# Mutations in a minibinder against an assimilatory-type sulfite reductase

The target was an assimilatory-type sulfite reductase from Thermodesulfobacteriota.

Target sequence: MLKDGEKGVIRQRGKDDITYAIAPHVPCGVVKPDQLRSLADVADKYQVSELKITSAARIAIIGLKEDQVDGVWEDLGMDPGHAVGLCVRSIKVCPGIQYCRLAKQDSLEMGMELDRRYHGMVLPSKMKMGVSGCKIQCAENCIKDISLYGTPKGWAVMIGGNGSALPRLADLLVEDLSREKALDMVARIIDYYKEHSKRERMGRMIERMGLDKVKADLLG

Starting binder: GALEEVENLDADDAMEFASKYSAEEILSLFLELIEKHAKDPKLRKEALEEAREIVEENRDNPYEAVLQNIRLAQRVVLEDKGIHFFFFF

Structure prediction before any mutation:
């Protein structure tokens, strides 16, 4: 019997027996045709219960038996990713400047760089990130721990959102940063969070310490 | 603890959460969350009734029960803080 995270599984309870789900990493929700073909082939070969596109923009394979898990990963050839655990999870990104007339900045490029730097990084609690190409914030910035949206002059950075059962709306930290300064600010936020968090989501840390203090520390 | 886990439970993580708990445990945890965080008695009473209804209607689908209860809790917590109508679709 596998536990959550072991071999990349999420243990499920079906009506009749224990089954497993896996959710391969799909960076920024961008899937390639070969990956879709592999997922379809696996679904057919192993007679899975469901392929579910999740709100984290991954494709979960649901209804696996324990003895199928290794073969499925081998056949997929996809990164197991970090669907569980106290880490940076999948980064939500809007379609971006190549596909959206309202975009002011290249959200997919920014999201891919953040994914490369941070996906799976171990933290005091889980961290959800979002990148939107404009102030419409289609990546749901206001409920992300760290999020960015594009402005005509650069990037705005938001902090402390939480889309959990105890929700919190994110606060705007800073606007109009260049790409490199926005990336530096994200790194600074993460280091600050690691230093000050007491095994809590960022929004709780902000409420405990006070927003004015956190902003002063980060921007000072 | 289990209540702290629920307090931090994003909808994206509902599948992980549902794997750990029975329907009765899921209900108990969400009732406890509502009791702790909904201060207005009328809102609290209505939410507790709705939480029970969600679990009963989804007894064979704990993943869906968790998702709907997360949405319920989010609405209740924000309404209790006076945040209405920010949830236009």

All structures and effects on binding described here were computed, and none has been tested by experiment.

## Round 1: D13E

D13E, in the binder's second helix, ranked worse than the starting design, which served as the first reference. D13 had formed salt bridges with target R89, K126 and K128, whereas the variant could not be placed confidently. Glutamate keeps the charge but adds a methylene, so this basic cluster may be sensitive to where the carboxylate sits.

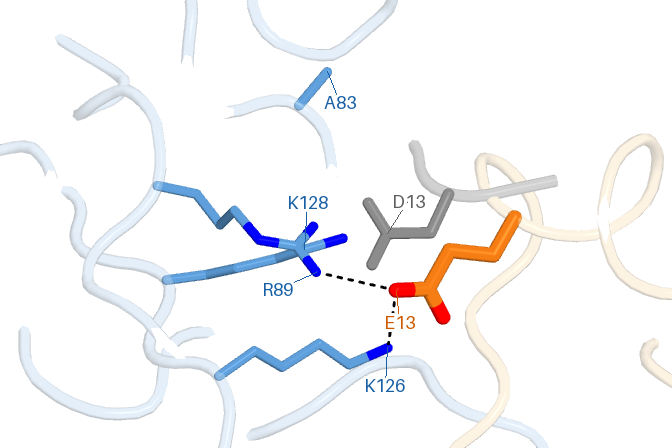
D13E with target A83, R89, K126 and K128, showing the old side chain in gray, the new in orange and the target's residues in blue. In every panel, a dashed line is a polar contact in that particular model; the text counts only contacts that most of the models share.

## Round 2: H37M

In the third helix, H37M was predicted to impair binding. The histidine had rested against target L166, and no reliable pose emerged with methionine. Methionine is ordinarily a reasonable partner for leucine, so the old contact did not explain the result.

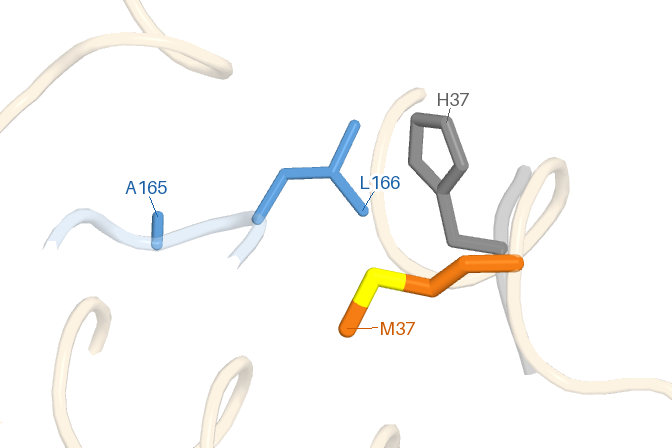
H37M beside target A165 and L166.

## Round 3: L9M

L9M, in the loop after the first helix, was computed to be unfavorable. The backbone of L9 had hydrogen-bonded to that of target A165; the variant's placement was uncertain. Methionine offers the same backbone groups, which suggests that leucine's side chain helped position the loop.

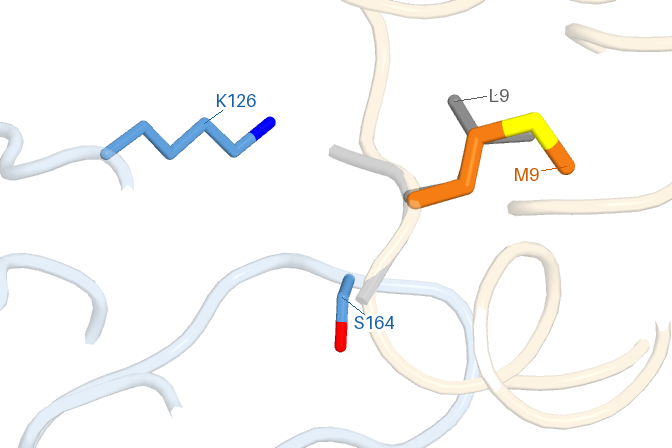
L9M near target K126 and S164.

## Round 4: Q74E

Predicted affinity was far lower with Q74E, in the fifth helix. Q74 had hydrogen-bonded to the backbone of target G163 and S164 while lying against S164, A165 and P167. The variant gave no trustworthy pose. Glutamate lacks the amide's hydrogen-bond donor and adds a charge, both plausible liabilities beside backbone carbonyls.

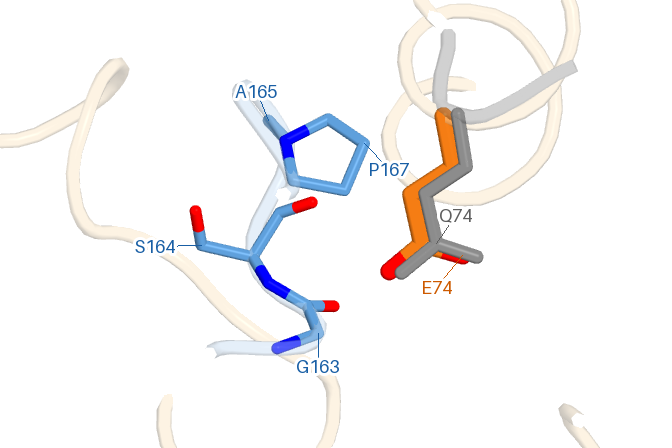
Q74E with target G163, S164, A165 and P167.

## Round 5: L78I

L78I, a turn further along that helix, ranked worse. Leucine had packed against target P167, which isoleucine only grazed. Moving the branch closer to the backbone probably withdrew nonpolar surface from the proline ring.

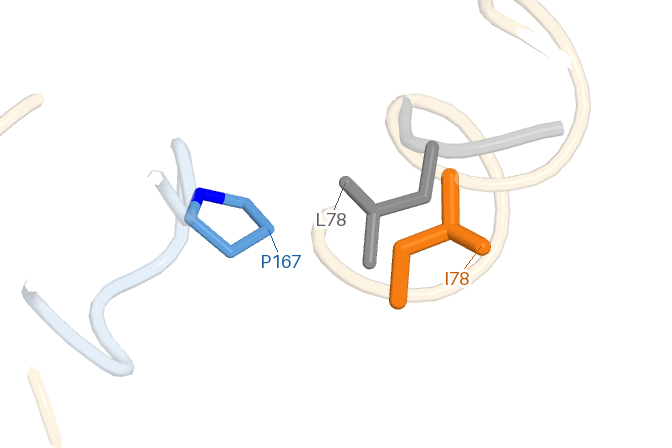
L78I beside target P167.

## Round 6: E7V

The first-helix mutation E7V was predicted to be deleterious. E7 had used its backbone to hydrogen-bond with target S164 and L166, and had also leaned on L166. No confident arrangement was found with valine, whose β-branching may have disturbed the backbone near the end of the helix.

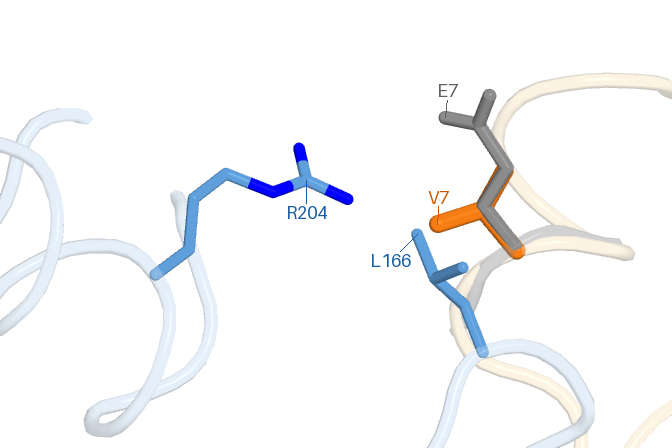
E7V with target L166 and R204.

## Round 7: S19D

S19D, in the second helix, was predicted to impair binding. Serine's hydrogen bond to the backbone of target R11 gave way to a salt bridge with that residue. Elsewhere, binder N8 lost its hydrogen bond to target K126 and gained contacts with R199, E200 and R201. Binder E7 lost its backbone bond to target L166, and binder D13 its bridge to target K128. The new charge pair apparently did not repay the wider rearrangement.

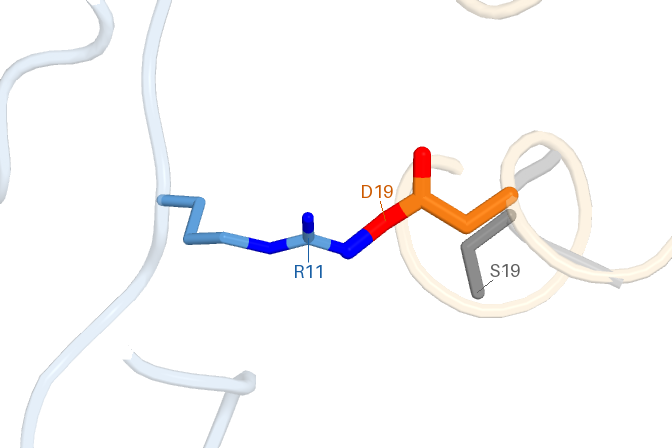
S19D with target R11, the old binder laid onto the new pose.

## Round 8: M15N

M15N, also in the second helix, ranked far worse. Methionine had packed against target Q12, and the variant had no dependable pose. Asparagine is shorter and more polar, so the site may need a side chain with nonpolar reach.

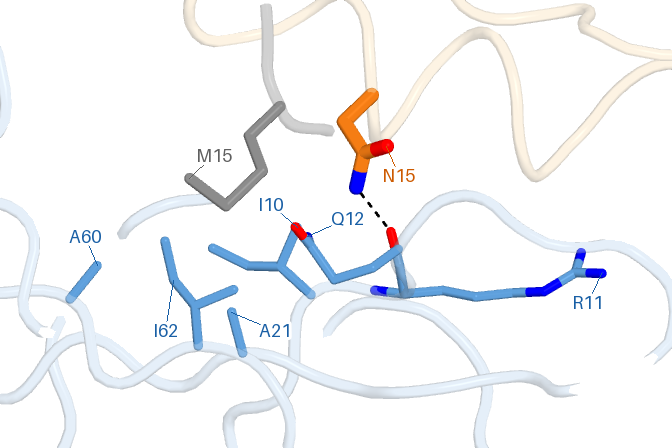
M15N among target I10, R11, Q12, A21, A60 and I62.

## Round 9: D12W

D12W, early in the second helix, was computed to be highly unfavorable. D12 had hydrogen-bonded to target S55, touched A56 and paired with K128. The variant could not be positioned with confidence. Lost charge and added bulk were both plausible causes, which this mutation could not separate.

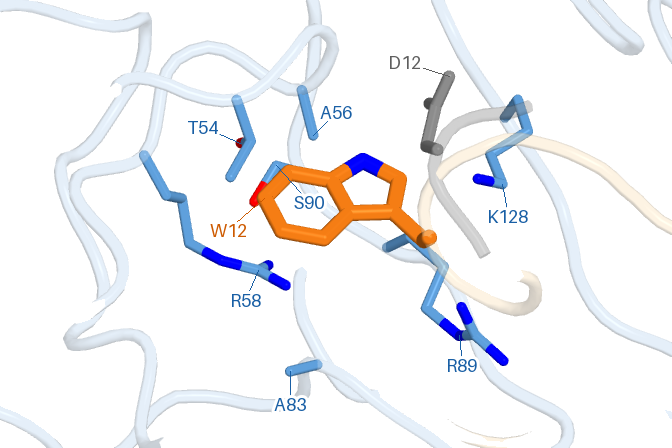
D12W laid onto the earlier design's pose, with target residues including A56, R58, R89 and K128.

## Round 10: H37N

H37N was predicted to be neutral, and the starting design remained the reference. Asparagine lay against target L166 as histidine had, suggesting that this third-helix contact did not require a ring.

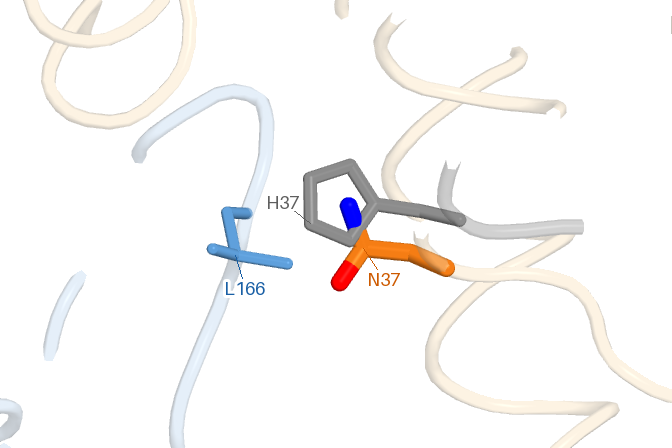
H37N beside target L166.

## Round 11: E16R

E16R, in the second helix, was predicted to improve binding and became the reference. Glutamate had touched target V84 but sat close to the like charge of target D4. Arginine instead packed against target D4 and I10. Relief of repulsion was a likely explanation, since no salt bridge to D4 appeared.

Other contacts shifted too. Binder D12 gained a salt bridge to target R89 and packing against K128, and binder S19 met target Q12. Binder N8 and D10 lost their polar links to target R201, and binder D13 lost its bridge to target K128.

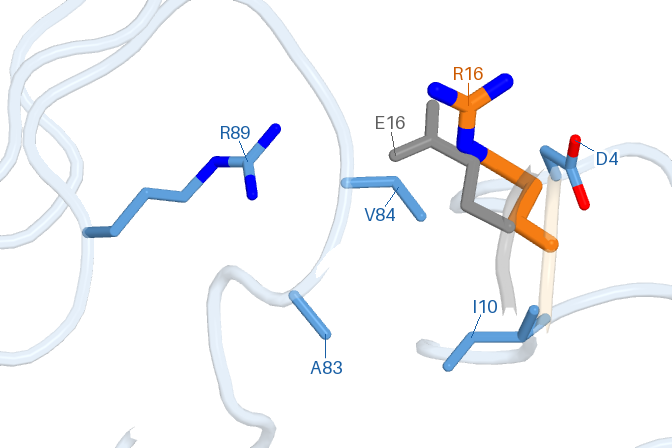
E16R with target D4, I10, A83, V84 and R89.

## Round 12: L33H

Predicted affinity was higher with the third-helix mutation L33H, which was carried forward alongside E16R. Leucine had only brushed target A165. Histidine hydrogen-bonded to that residue's backbone and packed against both A165 and L166, so its polar ring seemed to suit a loop offering backbone groups beside nonpolar side chains. Binder F89 also gained contact with target C142 and I143, while binder E7 lost its backbone bond to target L166.

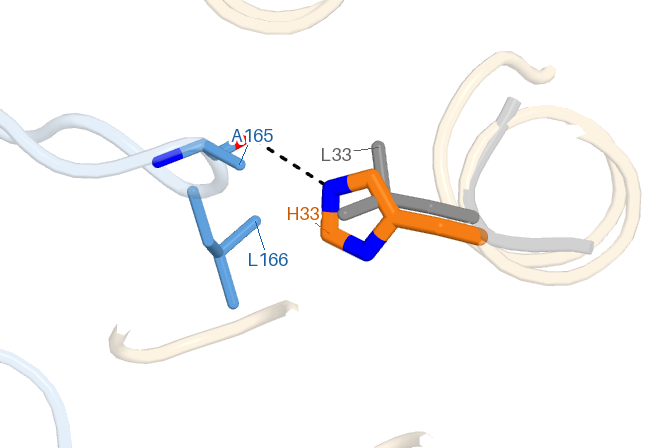
L33H beside target A165 and L166.

## Round 13: H37W

H37W ranked about level with the new reference and was not kept. Tryptophan retained the contact with target L166 and also reached R204. However, binder H33 no longer packed against L166, and binder F89 lost its packing with target C142 and I143. The gain and losses may have cancelled.

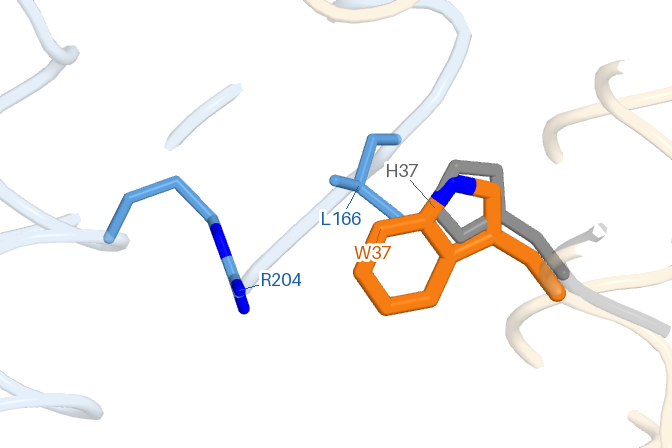
H37W with target L166 and R204.

## Round 14: D13P

D13P was predicted to be strongly deleterious. In the reference, D13 bridged to target R89 and K126; with proline, no reliable pose was obtained. Proline removes both the charge and the backbone NH, so it may have distorted the second helix as well as forfeiting those bridges.

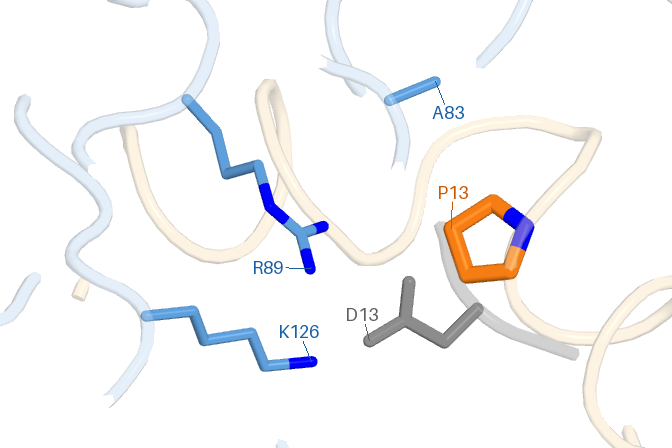
D13P laid onto the earlier design's pose, with target A83, R89 and K126.

## Round 15: H33Q

H33Q ranked worse, so histidine stayed. Glutamine made only glancing contact with target A165 and L166, without histidine's hydrogen bond to the A165 backbone. Binder E7 recovered its backbone bond to target L166, but binder A18 lost its bond to target R13. Together with the leucine result, this suggested that the site favored histidine's combination of a flat ring and hydrogen bonding.

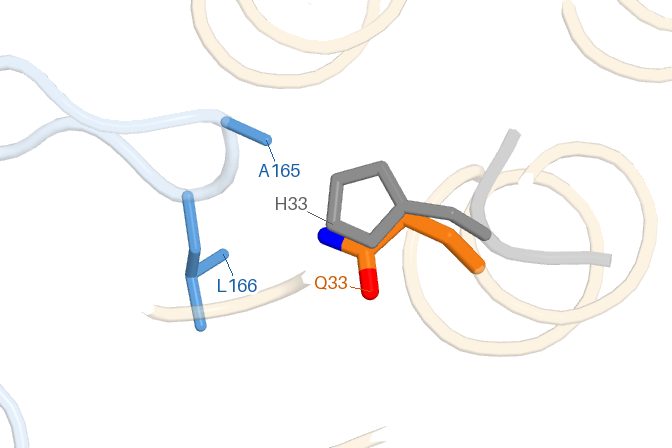
H33Q beside target A165 and L166.

## Round 16: L9V

With L9V, predicted affinity was much lower. Leucine's backbone had paired with that of target A165, and the variant's binding mode was unresolved. Since both flexible methionine and β-branched valine ranked below leucine, its particular shape may support this binder loop, though the contacts did not show how.

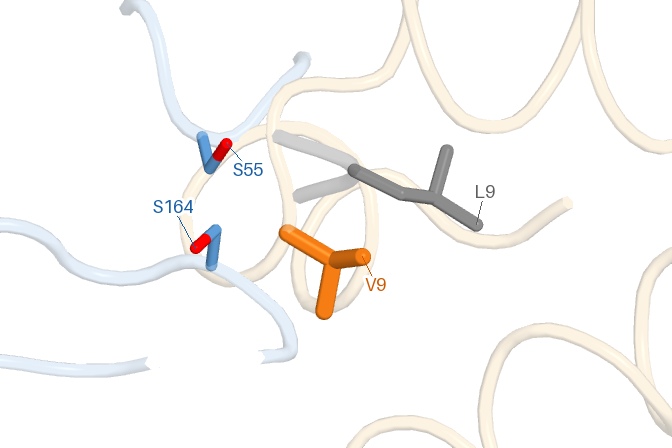
L9V laid onto the earlier design's pose, with target S55 and S164.

## Final design: E16R+L33H

The best design was E16R+L33H. It ranked far better than the start, and its predicted interface was moderately confident.

Final binder: GALEEVENLDADDAMRFASKYSAEEILSLFLEHIEKHAKDPKLRKEALEEAREIVEENRDNPYEAVLQNIRLAQRVVLEDKGIHFFFFF

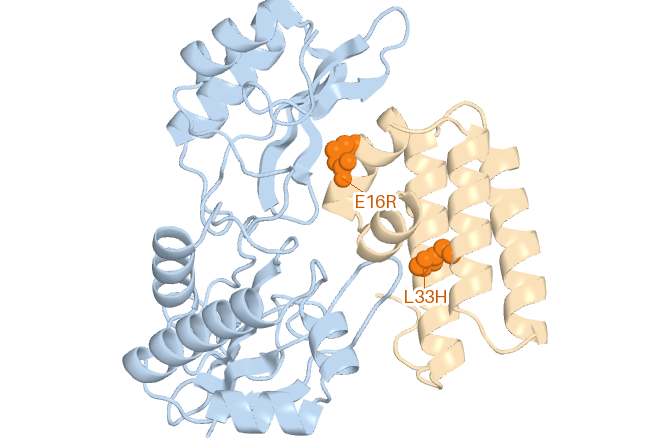
The whole final complex, with the target in pale blue, the binder in pale orange and the E16R+L33H side chains as orange spheres.

## What the predictions favored

Along the target loop from G163 to P167, the predictions favored hydrogen bonds to the backbone combined with close packing. On the binder, that meant an amide at Q74, a polar ring at H33 and leucine at position 78. Binder E7 and L9 hydrogen-bonded through their backbones, yet their side chains still mattered. Position 37 was more tolerant, accepting asparagine or tryptophan without gain, though methionine ranked worse.

The target's basic patch of R89, K126 and K128 was met by short acidic side chains at binder D12 and D13, along with D10, which was never varied. Near target D4 and I10, arginine was preferred to glutamate at binder position 16. Its neighbors fared better with long, nonpolar M15 and small, uncharged S19 than with the replacements tried.

The predictions argued against acids at binder positions 16, 19 and 74, β-branched residues at 7, 9 and 78, and a short polar residue at 15. They also disfavored a bulky aromatic at 12, and either a longer acid or proline at 13.